Side-chain changes in a nanobody against Hfx-Cass5

The nanobody covers a surface of strands and neighbouring loops, rich in aromatic and acidic side chains, on a bacterial protein containing the integron cassette Hfx-Cass5 domain. All structures and shifts in binding described here are computed, not measured.

Target sequence: MRLTANIKQPDSEVKRLMIYDSEDGVYLFGYDKETDSNAIWDSWFEKVEYAIVASLEYGIDQTDWKEIPDPLENCQHDWIAPVRVKGREIGKPEWGKLEKLVNGKWIDL

Starting nanobody: QLQLVESGGGLVQAGGSMRLSCAASRNISNLPVGWHRQAPGKQRELVAKISRRNTYYADSVKGRFTISRDNTKNTVYLQMNSLKVEDTAVYYCAATIIATSEKYWGQGTQVTVSS

Here is the predicted structure of the unmutated complex.
């Protein structure tokens, strides 16, 4: 399960947050862009409730969170859209090269 | 891909101190790293975890154990103070690839606390 929220304060350096309730525990991701991008930092929590409490300092309350789909297999967990390392799906990753799924086709980023 | 090697375990008297090291084969500065332990007949439990912005400690070790990392050495440490017999376990480090939740484990190092 993933939750995303936009920061409402226009002068905030952090522009949005994501909570990922993963098999490895709960990650809180921070972003410096309003557009979909990689996270610039992360924190780890035992429970989703703790990540939500940590988000209160950014002016985010429980009603601001929107649920989004879990990441697809081999895709980056900190991106909203399906994004993956090129070649990872066939076991030949080209580290540093990303591709994004657009209209059923993988396009280089 | 990623290899982790624990060291620093051994025999220590109760009340003593010990530092475990988890050396990585490559840069792990941006990866979450945890120390887990497994005592005989018990389930493996998370003891401490370090992420990019915070740390976590299990209640049983809070105030006695400290997790830290030295990014210049690709190494994560667990400083264990005021050791108790109940801390006797095999200690494992684990690093998580956030992008896939793939976990890499070390082979473990034995810590034995004698009364």
């Amino acid at each position: 399960m993933r939750l995303t929220a936009n920061i409402k304060q226009p002068d905030s350096e952090v522009k949005r947050l994501m909570i990922y309730d993963s098999e490895d525990g709960v990650y809180l991701f921070g972003y410096d862009k309003e557009t979909d991008s990689n996270a610039i930092w992360d924190s780890w929590f035992e429970k989703v409730e703790y990540a939500i409490v940590a988000s209160l300092e950014y002016g985010i309350d429980q009603t601001d969170w929107k649920e989004i789909p879990d990441p697809l297999e081999n895709c980056q967990h900190d991106w909203i859209a399906p994004v993956r390392v090129k070649g990872r799906e066939i076991g030949k990753p080209e580290w540093g090269k990303l591709e994004k799924l657009v209209n059923g086709k993988w396009i280089d980023l | 891909q990623l290899q982790l090697v624990e060291s620093g375990g051994g025999l220590v008297q109760a009340g003593g101190s010990m530092r475990l090291s988890c050396a990585a084969s490559r840069n792990i500065s941006n990866l979450p790293v945890g120390w887990h332990r497994q005592a005989p007949g018990k389930q493996r439990e998370l003891v401490a975890k370090i992420s990019r912005r915070n740390t976590y400690y299990a209640d049983s070790v809070k105030g006695r154990f400290t997790i830290s990392r030295d990014n210049t050495k690709n190494t994560v440490y667990l400083q264990m103070n005021s050791l108790k017999v109940e801390d006797t376990a095999v200690y494992y480090c684990a690093a998580t690839i956030i992008a896939t939740s793939e976990k890499y484990w070390g082979q473990g190092t034995q810590v034995t606390v004698s009364s």

Numbering runs sequentially along each chain rather than by an antibody scheme. Changes are always in the binder, and target residues are marked as such.

Problem: In CDR2, R52 forms a salt bridge with target D42 and contacts target I40 and W41. In CDR3, S101 hydrogen-bonds to target H77. How does R52Y+S101K compare with the start?

Solution: It underperforms badly in silico and is dropped. No reliable pose emerges, so contacts cannot explain the loss.

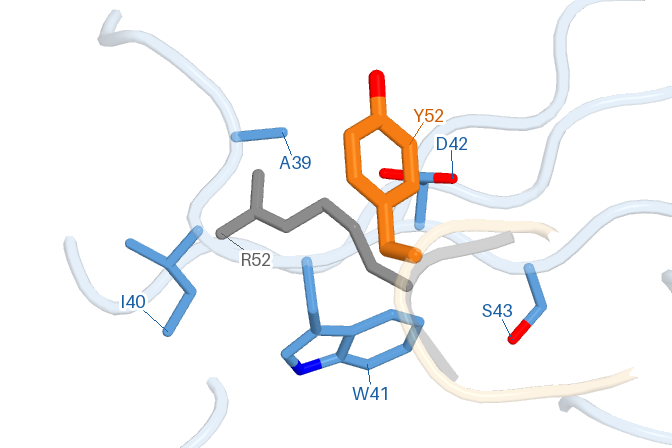
R52Y laid onto the earlier pose near target W41 and D42, with the old side chain gray, the new one orange and target residues blue. Throughout, dashed lines are the polar contacts of just the one model drawn; the text goes by what most predictions agree on, which may be fewer bonds.

Problem: What does S101L do alone, replacing the serine that bonds to target H77?

Solution: The mutant is predicted to bind more tightly and becomes the best design so far. Leucine rests against target Y20, Y27 and H77, suggesting that covering these rings is worth more than serine's hydrogen bond.

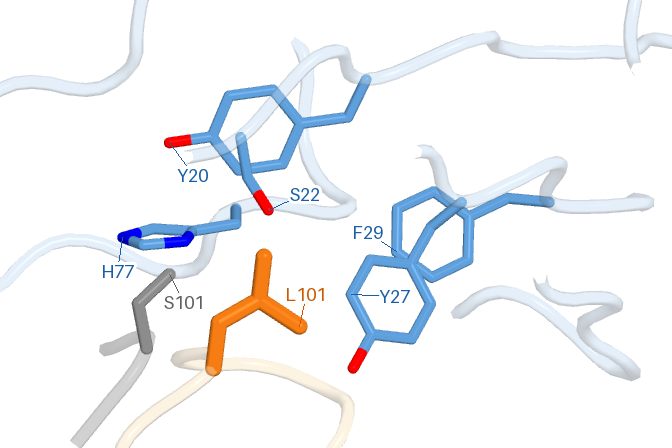
S101L beside target Y20, Y27 and H77.

Problem: R53 lies against target W41, pairs backbones with target D42 and hydrogen-bonds to target Y58. T100 contacts target H77 and R88. What follows from R53Y+T100S?

Solution: A large predicted loss rules the pair out. Y53 keeps the other contacts but loses target Y58, while S100 bonds to target R88. This mutant alone cannot separate the two effects.

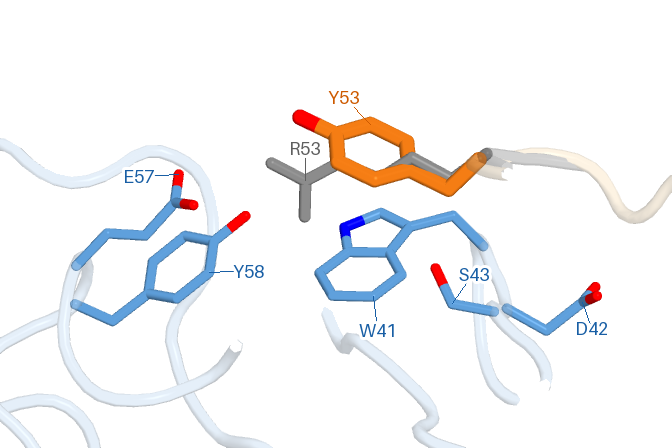
R53Y beside target W41, D42 and Y58.

Problem: T100 touches target R88 and bonds through its backbone to target H77. How does T100S fare by itself?

Solution: Predicted binding is about the same, and threonine stays. Serine trades those contacts for a hydrogen bond to target R88. R53Y therefore probably caused the preceding loss, perhaps because a rigid ring fits there less well than a flexible chain.

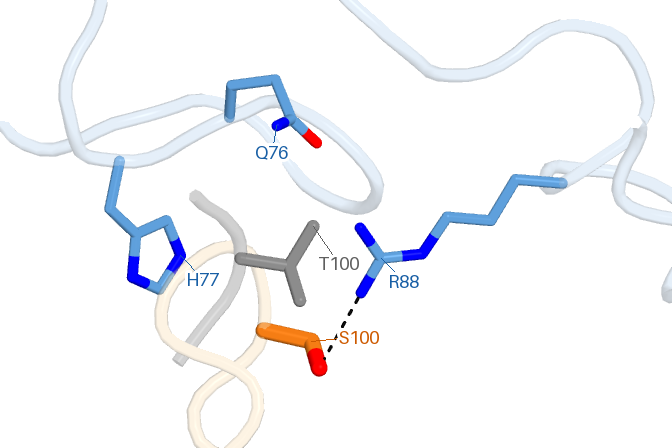
T100S beside target Q76, H77 and R88.

Problem: Y56 lies against target W44 and bonds to target E46, while K103 forms a salt bridge with target D24. What is the effect of Y56I+K103R?

Solution: The pair is predicted to destabilize the complex severely and is discarded. The modelled pose is too uncertain to show which change is responsible.

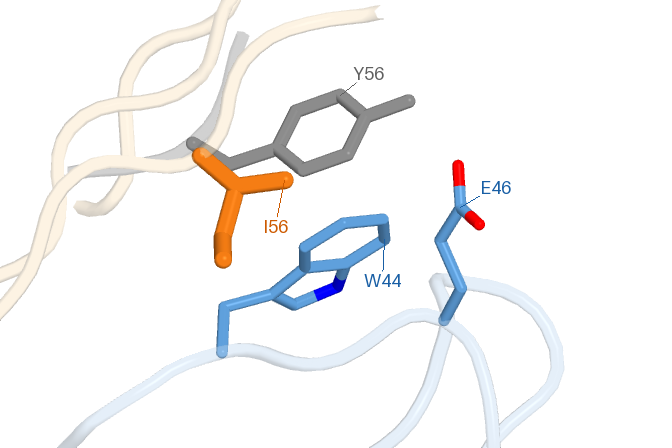
Y56I beside target W44 and E46.

Problem: P32 in CDR1 touches target Y27, and Y56 contacts target W44 and E46. How does P32A+Y56N compare?

Solution: It outperforms the best design so far in silico, and both changes carry forward. A32 still meets target Y27. N56 gives up target E46 but stays against target W44 and bonds to its backbone. That bond may help, though neither change is tested alone.

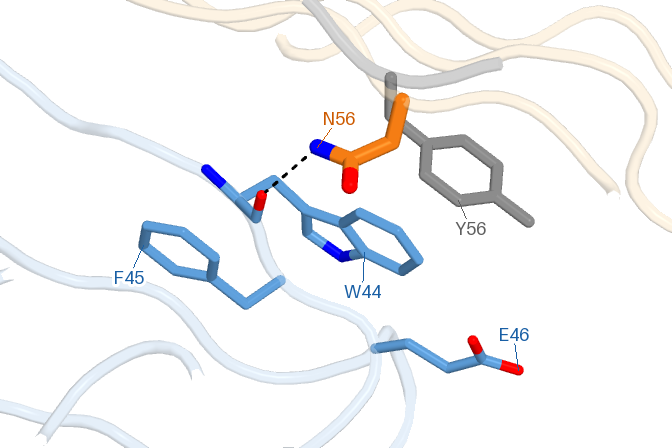
Y56N beside target W44, F45 and E46.

Problem: R52 lies along target W41 and pairs its charge with target D42, as K103 does with target D24. What happens with R52I+K103R?

Solution: The mutant is predicted to bind far more weakly and is set aside. R103 retains its salt bridge, whereas I52 keeps the packing without the charge. The lost bridge to target D42 is a plausible cause, but K103R, present in an earlier loss too, may contribute.

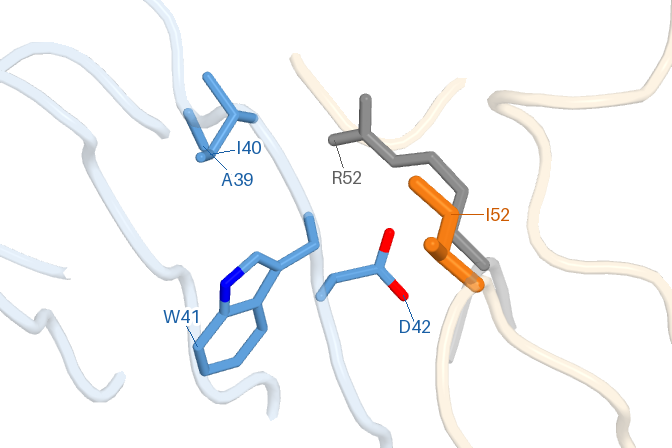
R52I beside target I40, W41 and D42.

Problem: N54 touches target S43 and bonds to the backbone of target W44. L101 sits against target Y20, S22 and H77. Where does N54L+L101I rank?

Solution: It underperforms by a wide margin in silico and is not kept. I101 preserves leucine's contacts and L54 reaches target F45, but binder positions 51, 54 and 56 all lose hydrogen bonds to the target backbone. Added hydrophobic contact seems a poor substitute for that network.

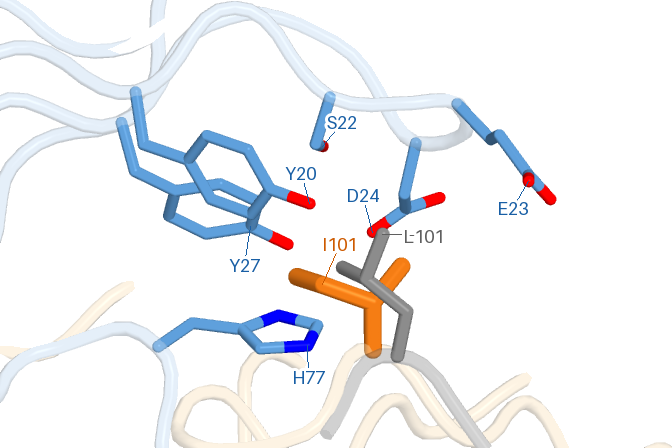
L101I beside target Y20, S22, Y27 and H77.

Problem: R52 makes its salt bridge with target D42, and N56 bonds to the backbone of target W44. What does R52H+N56L bring?

Solution: The result is a steep predicted loss, so neither change stays. There is no trustworthy pose to inspect, although a mostly neutral histidine and a nonpolar leucine would be unlikely to preserve those interactions.

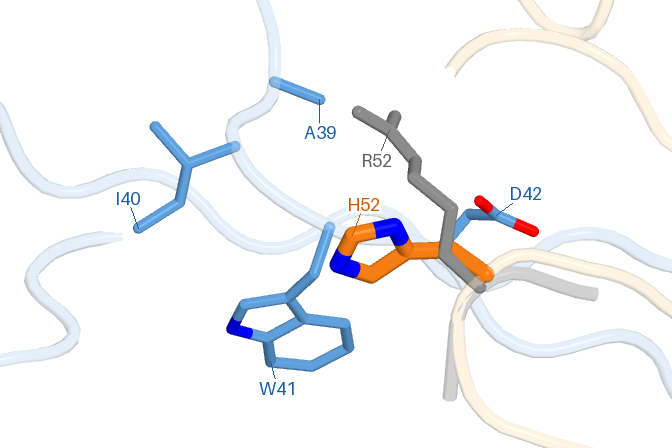
R52H beside target I40, W41 and D42.

Problem: L31 in CDR1 has no consistent contact with the target, while I98 in CDR3 touches target Y27, F29 and D42. How does L31Y+I98A fare?

Solution: A predicted gain makes this the best design so far. Y31 also lacks a steady partner, and A98 still meets target Y27 and F29. The contacts offer no clear explanation.

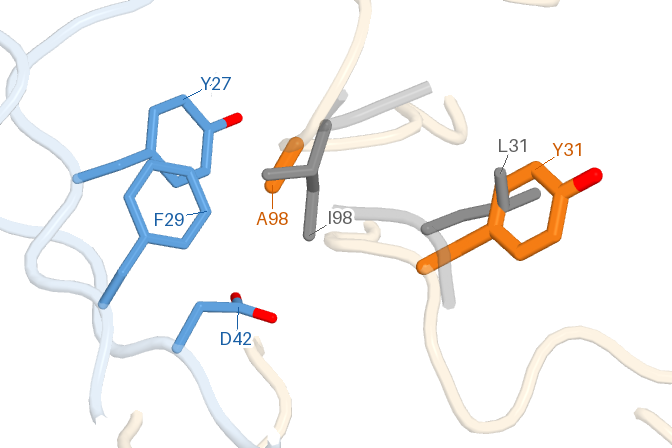
I98A and L31Y, shown with target Y27, F29 and D42.

Problem: R53 contacts target W41, D42, S43 and Y58, and N54 bonds to the backbone of target W44. What comes of R53M+N54T?

Solution: The mutant is roughly level in silico and is not adopted. M53 nestles among target L28, W41, F45 and Y58, T54 keeps the backbone bond, and nearby contacts rearrange. Hydrophobic packing may offset the loss of arginine's polar contacts.

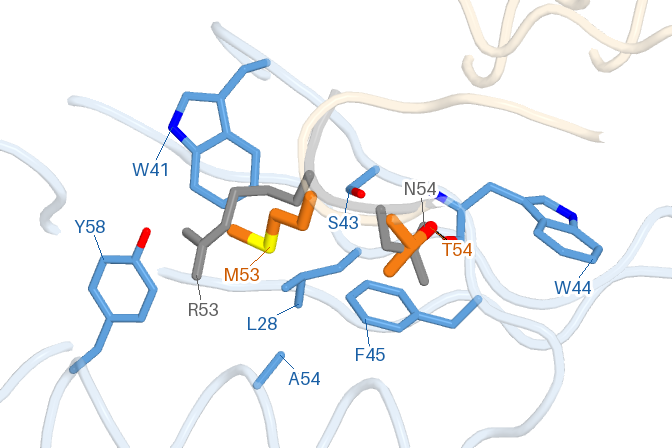
R53M+N54T near target W41, W44, F45 and Y58, with the old binder laid onto the new pose.

Problem: A98 rests on target Y27 and F29, and T100 contacts target R88. What does A98P+T100S do?

Solution: The pair is predicted to stabilize the complex and is carried forward. P98 keeps both aromatic contacts and adds target D42, while S100 only grazes the target. Since T100S was neutral earlier, proline is the likelier contributor, perhaps by stiffening CDR3.

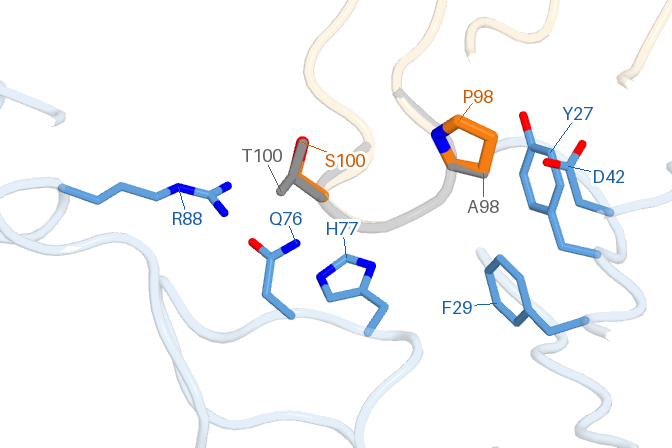
A98P+T100S beside target Y27, F29, D42 and R88.

Problem: K49 forms a salt bridge with target D24 and leans on target W44. S51 touches target S43 and bonds to the backbone of target D42. How does K49G+S51R compare?

Solution: It is predicted to bind much more weakly and is dropped. With no dependable pose, reasons are tentative: glycine cannot make the salt bridge, and arginine may crowd the target strand.

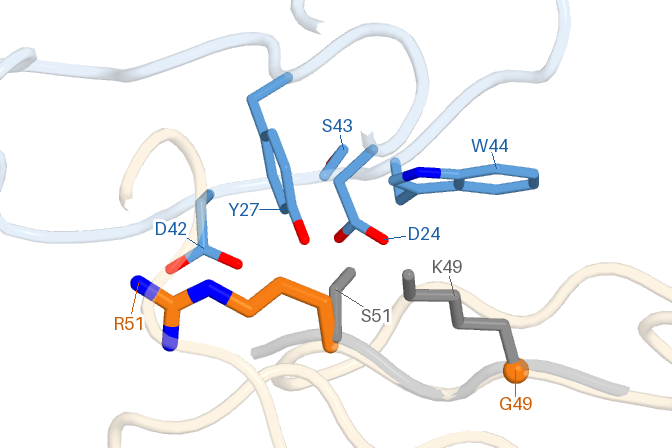
K49G+S51R laid onto the earlier pose near target D24, D42, S43 and W44.

Problem: R53 contacts target W41, D42 and Y58, while L101 touches target Y20, S22, E23, Y27 and H77. What follows from R53Y+L101G?

Solution: The predicted loss is large, and the best design so far stands. Y53 retains only target W41, and G101 hardly reaches the target. Earlier mutants suggest that both changes hurt.

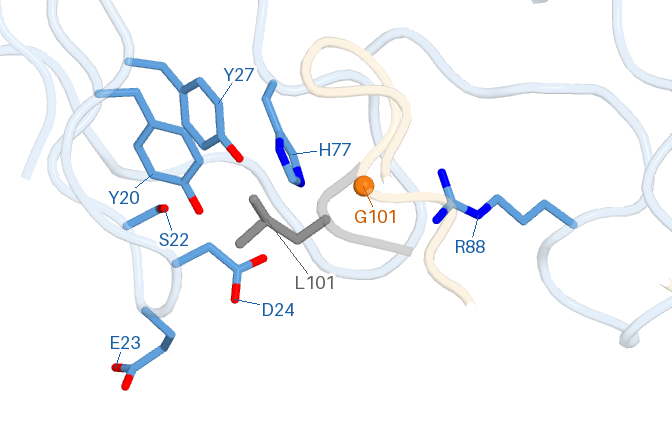
L101G beside target Y20, S22, Y27 and H77.

Problem: N54 touches target S43 and bonds to the backbone of target W44, whereas S100 merely brushes target H77 and R88. How does N54W+S100Y fare?

Solution: It underperforms heavily in silico and is discarded. Y100 gains contacts with target Q76, V85, R88 and W95, but W54 loses the backbone bond, which may matter more than the added surface.

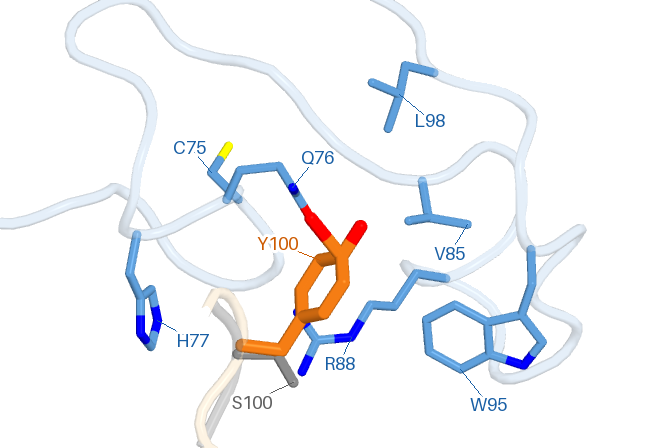
S100Y beside target Q76, V85, R88 and W95.

Problem: S51 and N54 hydrogen-bond to the backbone of target D42 and W44, respectively. What is the effect of S51A+N54L?

Solution: The pair is predicted to destabilize the complex greatly and is not kept. A51 touches target D42 and S43, and L54 touches target S43 and F45, but both hydrogen bonds vanish. This again suggests that the strand needs polar partners.

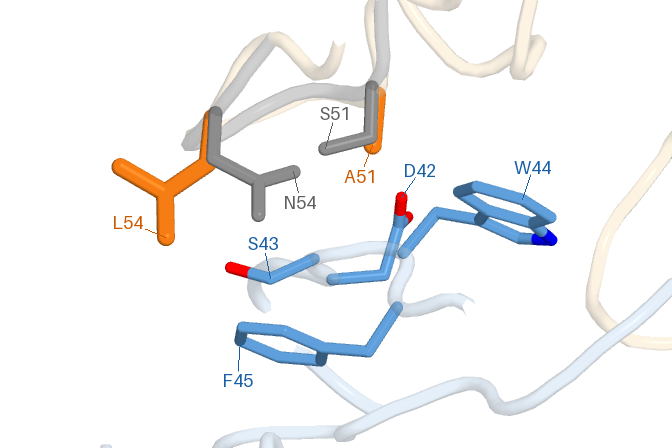
S51A+N54L beside target D42, S43, W44 and F45.

The best design overall is L31Y+P32A+Y56N+I98P+T100S+S101L. It far outperforms the start in silico, and its interface is modelled with confidence.

Its sequence: QLQLVESGGGLVQAGGSMRLSCAASRNISNYAVGWHRQAPGKQRELVAKISRRNTNYADSVKGRFTISRDNTKNTVYLQMNSLKVEDTAVYYCAATIPASLEKYWGQGTQVTVSS

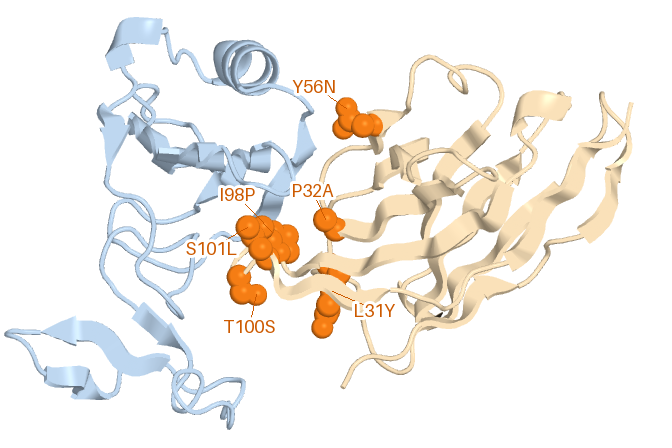
The whole final complex, with the target pale blue, the binder pale orange and side chains that differ from the start as orange spheres.

The predictions favor a CDR2 that hydrogen-bonds along the target strand from W41 to W44, using small polar side chains: S51, N54 (or possibly threonine) and N56. They also favor positive charges facing acidic groups, with R52 at target D42 and both K49 and K103 at target D24, while binder E102 pairs with target R88. Binder position 53 appears to suit a long, flexible chain that reaches target Y58.

In CDR3, the favored residues are a compact proline at 98 against target Y27 and F29, and a leucine at 101 against target Y20, Y27 and H77. Position 100 accepts serine or threonine. Although most of the evidence comes from paired changes, the predictions argue against removing the charge at binder positions 49 or 52, replacing serine at 51, or placing tyrosine at 53, leucine or tryptophan at 54, a branched hydrocarbon at 56, glycine or lysine at 101, or arginine at 103.